# Fitting an antibody to a cupin barrel

This site asks a binder to satisfy two kinds of chemistry at once. Hydrophobic side chains and histidines offer a surface for close packing, while lysine, arginine and aspartate nearby need polar partners if they are to be covered. The target is a Cupin 2 conserved barrel domain protein from the Terrabacteria group, and the binder is an antibody Fv.

Target sequence: MAAQEILGHFELAGEIDRLTPGPGASGRRAETLVKTDRLRVVLVTMLSGAALDEHTAPGPITIHALRGRFLVTVGDAEHALPAGDLIAIDTRVPHAVRALDDGAFLLTIGWGPGVTEEPAAVQS

Starting heavy and light chains: VH: EVQLVESGGGLVQPGGSLRLSCAASGFTLSGSAMHWVRQAPGKGLEWVAYIDTYTGEESYADSVKGRFTISADTSKNTAYLQMNSLRAEDTAVYYCARADEDKPYLDYFAYWGQGTLVTVSS VL: DIQMTQSPSSLSASVGDRVTITCRASQSVLNFLAWYQQKPGKAPKLLIYSASRLQSGVPSRFSGSRSGTDFTLTISSLQPEDFATYYCQQHQITPFTFGQGTKVEIK

Computed backbone of the complex, before any changes:
């Protein structure tokens, strides 16, 4: 077992400013801040109108709006996500994110132990 | 089962451009990361770039920043490497690579294509 | 950038020998270190990931270990098919740098 270590310490306002999308094609940037076999933390910045298309994740996620407003689509439903709000989405539930303003959110992805360390329990 | 097939390599003059493709089968590219790794003749391995199709994260080695652009078309299950302003030192076999299917966010390379040769000669 | 320094650059050994290859990271990469085998004209093949986890289908004579920023690939009993060049690669943070390689020659 690896020793306990601090995996990173981030001043997010400065990281958002550094990661602001340029005049590129997609209008979004992303950077992984923390990565382990159990956890991934990603900072995402978007210009108004940019999107993450519908996807599923291999574990549960949170989307935490840091600046601006976002629209999070889960299945057929849309959920407003203003700055300061957090939505949690379960494993393999389809979702999409669209920026209503220039903004940023923190995406945290949990990673199940059955894929890296031990067999998962039977799920029902 | 999982296969990666590169194409698009060839001979090009310095300052020229090429676009490499990496066609994936046996898994869905959406929601995963894909990498390009290159190897100059007689030399070691060099990581070049990756794209994460879920987050949109792109990252590049300093040697190619500003000249190369990685992209993906998930509807075609294909990743691309657009290479502009090519230099002699870009001559290499280019591989696409990824982690195991059940660990798509770890950045070791369990699957590799066969490679495609890019030759930049003056 | 994290520099990955492999040693030795080459070695010769007999079938049955225990072979050790080392890789040192210029800063901590936690356990995120992979080992690859590459034969001439072929793509690399993953042996070990996360410092010590054996990839499916890789013979158990291959093992990996970590001590701080020092990583070791061990082949417990060298076989004729193990003639190859071996690379380490850190997979913690971009750029995901490789070591320079170690060529293992048999007999």
């Amino acid at each position: 077992m690896a020793a306990q270590e601090i995996l990173g310490h981030f001043e997010l306002a400065g990281e958002i400013d550094r990661l602001t999308p340029g005049p590129g094609a997609s209008g979004r940037r992303a950077e992984t801040l923390v990565k382990t076999d159990r956890l991934r933390v990603v900072l995402v910045t978007m210009l108004s109108g940019a999107a993450l298309d519908e996807h599923t994740a291999p574990g549960p996620i949170t989307i935490h709006a840091l600046r601006g407003r976002f629209l999070v689509t889960v299945g057929d439903a849309e959920h407003a996500l203003p700055a300061g709000d957090l939505i949690a989405i379960d494993t393999r539930v389809p979702h999409a994110v669209r920026a209503l303003d220039d903004g940023a959110f923190l995406l945290t992805i949990g990673w199940g132990p059955g894929v890296t360390e031990e067999p998962a329990a039977v799920q029902s | 089962e999982v296969q990666l097939v590169e194409s698009g390599g060839g001979l090009v003059q310095p300052g020229g451009s090429l676009r490499l493709s990496c066609a994936a089968s046996g898994f869905t590219l959406s929601g995963s990361a894909m990498h390009w790794v290159r190897q100059a003749p007689g030399k070691g391995l060099e990581w070049v770039a990756y794209i994460d199709t879920y987050t949109g994260e792109e990252s590049y080695a300093d040697s190619v920043k500003g000249r190369f652009t990685i992209s993906a078309d998930t509807s075609k299950n294909t990743a691309y490497l657009q290479m502009n302003s090519l230099r002699a030192e870009d001559t290499a076999v280019y591989y696409c690579a990824r982690a195991d299917e059940d660990k798509p966010y770890l950045d070791y390379f369990a699957y590799w294509g066969q490679g495609t040769l890019v030759t930049v000669s003056s | 950038d994290i520099q990955m320094t492999q040693s030795p650059s080459s070695l010769s050994a007999s079938v049955g020998d225990r072979v050790t290859i080392t890789c040192r990271a210029s800063q901590s990469v936690l356990n995120f270190l992979a080992w690859y085998q590459q034969k001439p004209g072929k793509a690399p093949k993953l042996l070990i990931y996360s410092a010590s986890r054996l990839q499916s289908g890789v013979p158990s004579r291959f093992s990996g270990s970590r001590s701080g920023t020092d990583f070791t690939l061990t082949i417990s009993s060298l076989q004729p098919e193990d003639f190859a060049t071996y690379y380490c690669q850190q997979h913690q943070i971009t750029p995901f740098t490789f070591g320079q390689g170690t060529k293992v020659e048999i007999k």

All structures here are computed, and each mutation's effect is inferred from those predictions rather than measured. Numbering is sequential along each chain. Antibody residues are marked heavy or light, and each round is made on the running best and compared with it.

At the start, CDR-H2 lies against the target's strands, CDR-H3 reaches from target K35 across to W111, and the light chain meets target E5, K35 and T36.

## Round 1: heavy Y54->I

Heavy Y54, in CDR-H2, packs against target H55, H95, L107 and I109 and hydrogen-bonds to H95. With isoleucine there, predicted binding is much weaker.

The complex no longer has a reliable pose. Isoleucine is hydrophobic but lacks the ring's reach and its hydroxyl, which probably let tyrosine serve both the aliphatic residues and the histidines.

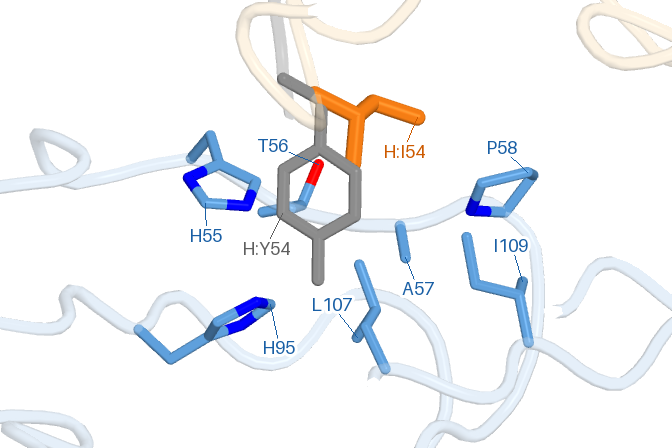
Heavy Y54->I near target H55, H95, L107 and I109, with the old side chain in gray, the new one in orange and target residues in blue. Throughout, dashed lines are the polar contacts of just the one model drawn; the text follows the consensus of the predictions, so the two can differ.

## Round 2: heavy K103->Y

Heavy K103, in CDR-H3, rests against target W111. The change to tyrosine makes predicted binding far weaker.

Again the antibody cannot be placed with confidence, so there are no new contacts to read. A rigid ring may not fit where a flexible lysine does, or the positive charge may matter. The starting design remains the running best.

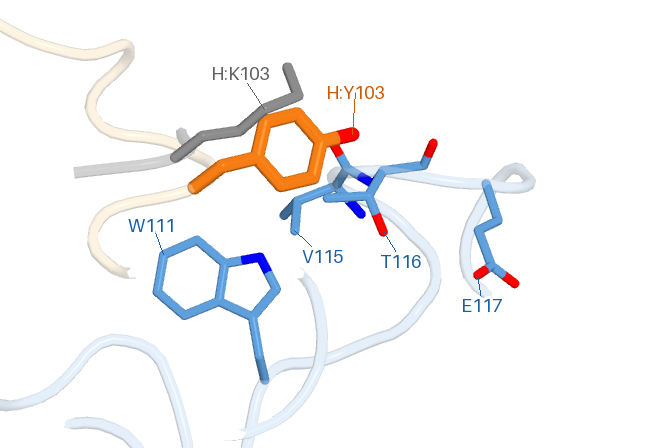
Heavy K103->Y laid onto the earlier pose, with target W111, V115, T116 and E117.

## Round 3: light I93->R

Light I93, in CDR-L3, has no consistent contact with the target. Arginine gives stronger predicted binding and is carried forward.

The arginine makes no consistent contact either, but its neighbor, light Q92, gains a hydrogen bond to the backbone of target K35. The benefit may be indirect, through the way the loop sits.

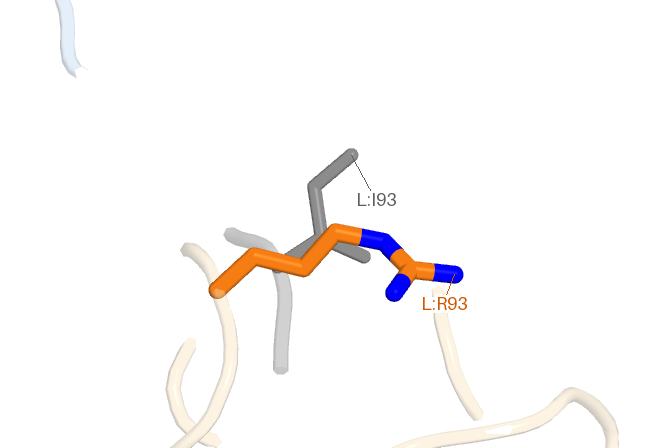
Light I93->R, with no target residue close enough to be drawn.

## Round 4: heavy E101->Y

Heavy E101, in CDR-H3, only grazes A120 in the target's C-terminal tail. Predicted binding is essentially unchanged with tyrosine, and the mutation is not kept.

The ring finds no lasting partner. Neither side chain appears to contribute much to the interface.

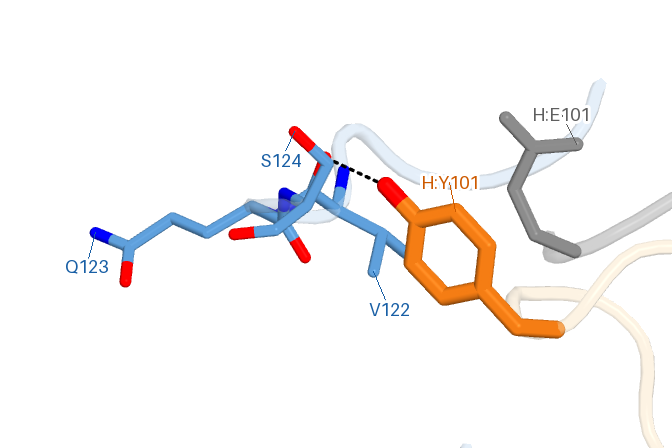
Heavy E101->Y with target V122, Q123 and S124.

## Round 5: light F32->H

Light F32, in CDR-L1, packs against target T36. Histidine leaves predicted binding about where it was, so phenylalanine stays.

The imidazole keeps the packing and adds a hydrogen bond to target D37. That bond may only repay the cost of taking a polar ring out of water.

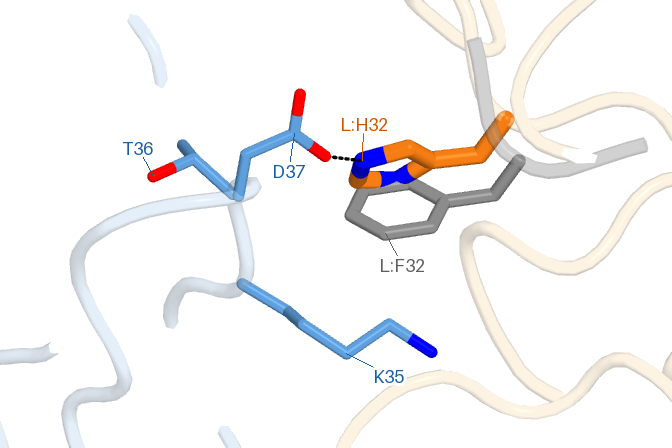
Light F32->H with target K35, T36 and D37.

## Round 6: light L30->I

In the running best, light L30 of CDR-L1 brushes target E5, L7, K35 and T36. Swapping it for its isomer makes no appreciable difference to predicted binding, and leucine is retained.

Isoleucine just reaches target L7. Contacts this loose probably depend little on where the side chain branches.

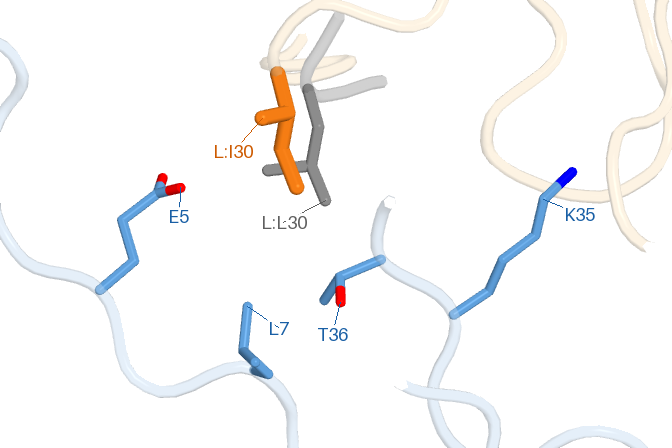
Light L30->I with target E5, L7, K35 and T36.

## Round 7: heavy E101->W / light H91->L

Heavy E101 still only grazes target A120, while light H91, in CDR-L3, hydrogen-bonds through its backbone to target K35. Together the mutations strengthen predicted binding, and both enter the running best.

Heavy W101 lightly touches target P58 and W111, and light L91 keeps the backbone bond. The antibody also shifts. Light L30 now packs on target T36, heavy D52 loses its salt bridge to R40, and heavy Y105 leaves R40 and P58. The new seating may be better overall, but the gain cannot be assigned to either mutation.

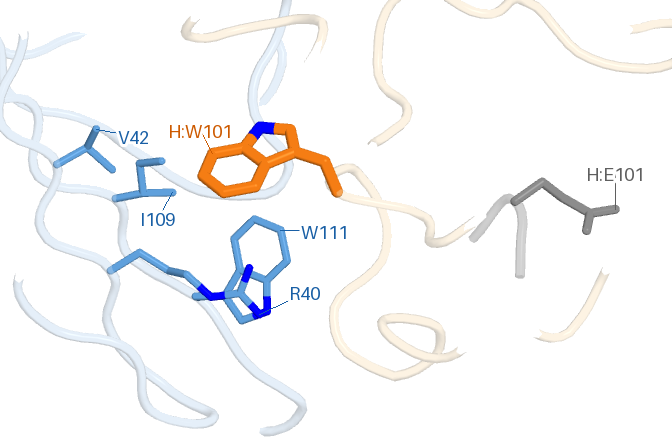
Heavy E101->W, with the old binder laid onto the new pose, beside target R40, V42, I109 and W111.

## Round 8: heavy W101->Y / heavy P104->E

Heavy W101 has its light contacts with target P58 and W111, and heavy P104, also in CDR-H3, packs against W111. Predicted binding holds about level, and neither mutation is adopted.

The pose moves, heavy Y101 grazes only P58, and heavy E104 has no stable contact. This suggests that the proline's packing on W111 is dispensable, at least in this combination.

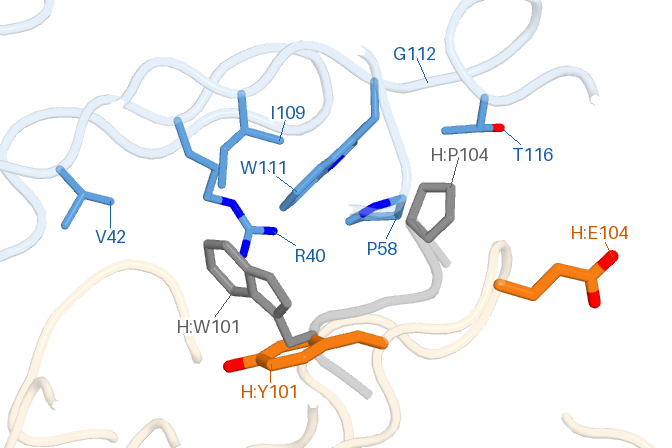
Heavy W101->Y / heavy P104->E with target R40, P58, I109 and W111.

## Round 9: heavy Y54->L / light Q92->V

Heavy Y54 now packs on target H55, H95 and L107 and still hydrogen-bonds to H95. Light Q92 bonds to the backbone of target K35. Replacing both yields much weaker predicted binding.

In a shifted pose, heavy L54 packs on H55 and A57 but loses H95 and L107, and light V92 hardly reaches K35. Heavy S30 loses a hydrogen bond to H55 and light L30 its packing on T36, although heavy D52 regains R40. The leucine result agrees with round 1 in suggesting that an aliphatic side chain cannot replace this tyrosine, but the glutamine's loss may contribute too.

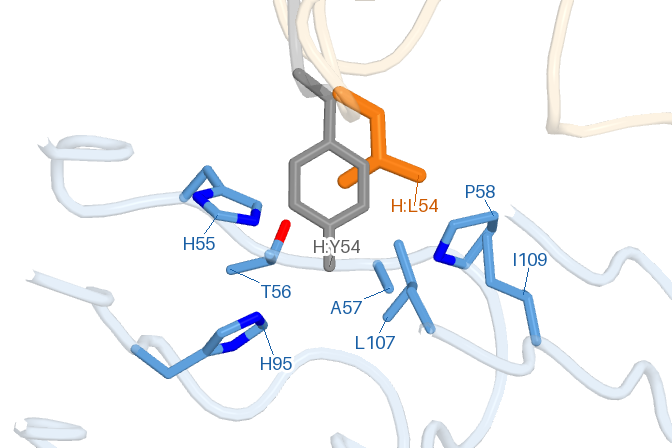
Heavy Y54->L with target H55, A57, H95 and L107.

## Round 10: heavy S32->I / light L30->I / light Q92->N

Heavy S32, in CDR-H1, has no regular target contact. Light L30 packs on target T36, and light Q92 holds the K35 backbone. Predicted binding is far weaker for this combination.

None of the new side chains engages the target consistently. Heavy D52 pairs with R40 and heavy L106 packs on D37, evidently without compensating. Asparagine is a methylene shorter than glutamine and may fall short of K35. The isoleucine at light 30 was tolerated earlier, but that was before the leucine had settled against T36.

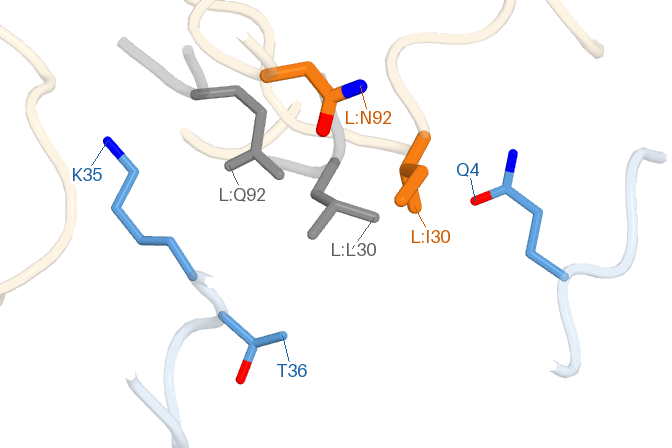
Light L30->I / light Q92->N with target Q4, K35 and T36.

## Round 11: heavy S30->P / heavy S32->I / heavy W101->Y

Heavy S30, in CDR-H1, hydrogen-bonds to target H55. Heavy S32 has no regular partner, and heavy W101 skims target P58 and W111. There is little change in predicted binding, so the round 7 design remains the running best.

The pose shifts, and none of the replacements holds a target contact. The serine's bond to H55 therefore seems expendable. Isoleucine is also tolerated at heavy 32 here, which points to the light chain mutations as the likelier cause of the loss in round 10.

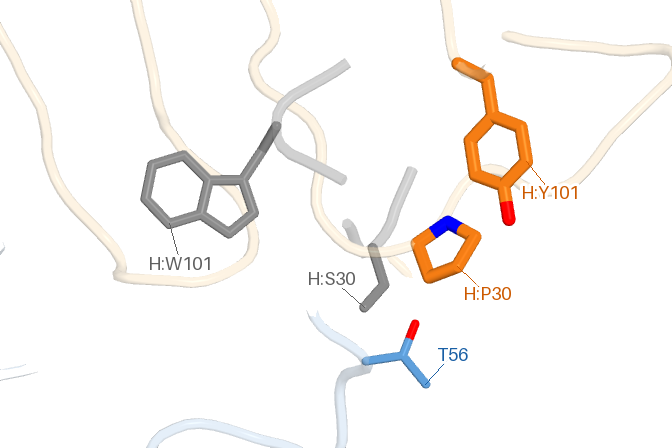
Heavy W101->Y / heavy S30->P, with the old binder laid onto the new pose, and target T56.

## Round 12: heavy K103->E / light F32->V

Heavy K103 by now only brushes target W111, while light F32 packs against target K35 and T36. This pair weakens predicted binding.

Heavy E103 has no stable contact, and the smaller light V32 only skims K35 and T36. As the pose shifts, heavy D107 gains packing on K35 and light N31 a hydrogen bond to D37. Valine gives up packing without offering a polar group in exchange, which could explain the loss. So could removing the lysine, as round 2 suggests.

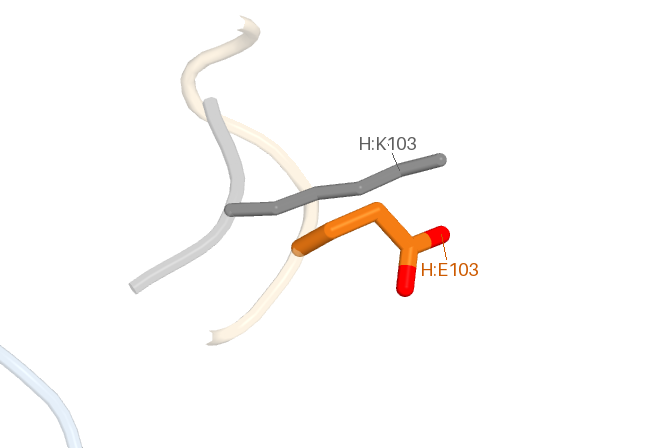
Heavy K103->E, with no target residue near enough to be drawn.

## Round 13: heavy S30->A / heavy T55->S / light L30->E

Heavy S30 bonds to target H55, heavy T55 in CDR-H2 packs on target V42, and light L30 packs on target T36. The result is much weaker predicted binding.

The pose moves and heavy A30 loses the bond. Heavy S55 has only glancing contacts with target R28, A30, V42, V44 and L52, as does light E30 with L7, K35, T36 and D37. Since heavy S30 could be replaced in round 11, the other mutations are more suspect. Serine lacks the methyl group that suits a valine partner, and glutamate brings a negative charge near D37.

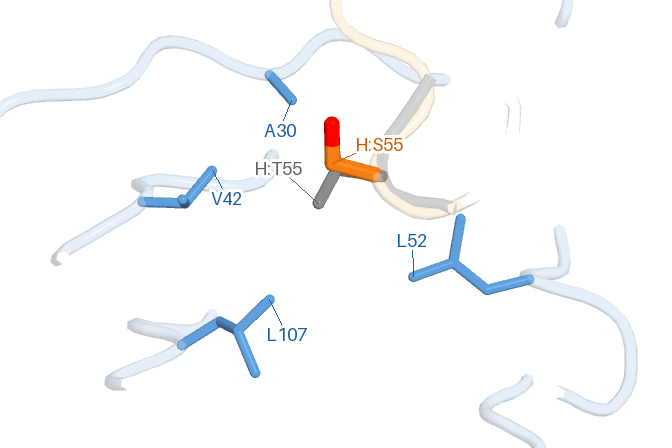
Heavy T55->S with target A30, V42, L52 and L107.

## Round 14: heavy G56->W / heavy W101->R / light F32->D

Heavy G56, in CDR-H2, just touches target R28. Heavy W101 skims target P58 and W111, and light F32 packs on target K35 and T36. With these mutations predicted binding is stronger, and all are kept.

Heavy W56 packs against R28, where an indole can offer a broad face to the arginine. Light D32 forms a salt bridge with K35, trading packing for a complementary charge. Heavy D107 gains packing on K35 and light L30 on L7, while heavy R101 has no steady partner. The tryptophan and aspartate are plausible sources of the gain, though neither was tried alone.

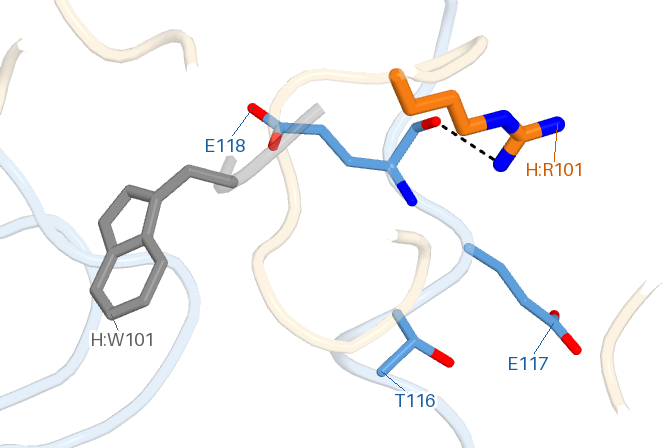
Heavy W101->R, with the old binder laid onto the new pose, beside target T116, E117 and E118.

## The resulting design

The round 14 design is the best overall. Relative to the start, it carries heavy G56->W / heavy E101->R / light F32->D / light H91->L / light I93->R. Its predicted binding is much stronger, and its interface is modelled with confidence.

Final sequences: VH: EVQLVESGGGLVQPGGSLRLSCAASGFTLSGSAMHWVRQAPGKGLEWVAYIDTYTWEESYADSVKGRFTISADTSKNTAYLQMNSLRAEDTAVYYCARADRDKPYLDYFAYWGQGTLVTVSS VL: DIQMTQSPSSLSASVGDRVTITCRASQSVLNDLAWYQQKPGKAPKLLIYSASRLQSGVPSRFSGSRSGTDFTLTISSLQPEDFATYYCQQLQRTPFTFGQGTKVEIK

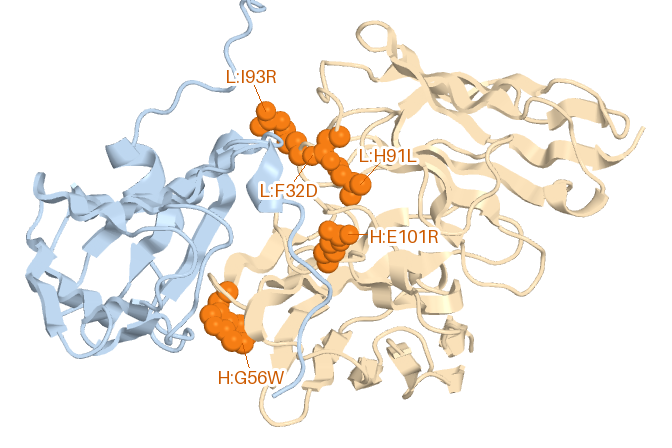
The whole final complex, with the target in pale blue, the binder in pale orange and side chains that differ from the start as orange spheres.

## What this target wants

On the strands, the predictions favor tyrosine at heavy 54, packing on target H55 and L107 and hydrogen-bonding to H95. Around it, the best design has threonine at heavy 55 against V42, tryptophan at heavy 56 against R28, and glutamate at heavy 57 bonded to T32. Only the tyrosine was tested alone.

Target K35 is the other focus. The favored arrangement gives it aspartates at light 32 and heavy 107, the latter also pairing with R40, along with hydrogen bonds from the light 91 backbone and a glutamine at light 92. Leucine at light 30 covers target L7 and T36. Arginine at light 93 and lysine at heavy 103 are preferred despite little direct contact, whereas heavy 101 accepts varied side chains.

The predictions argue most clearly against an aliphatic residue at heavy 54 and tyrosine at heavy 103. On the evidence of combined mutations only, they also discourage shortening light Q92 or heavy T55, valine at light 32, and glutamate at light 30 or heavy 103.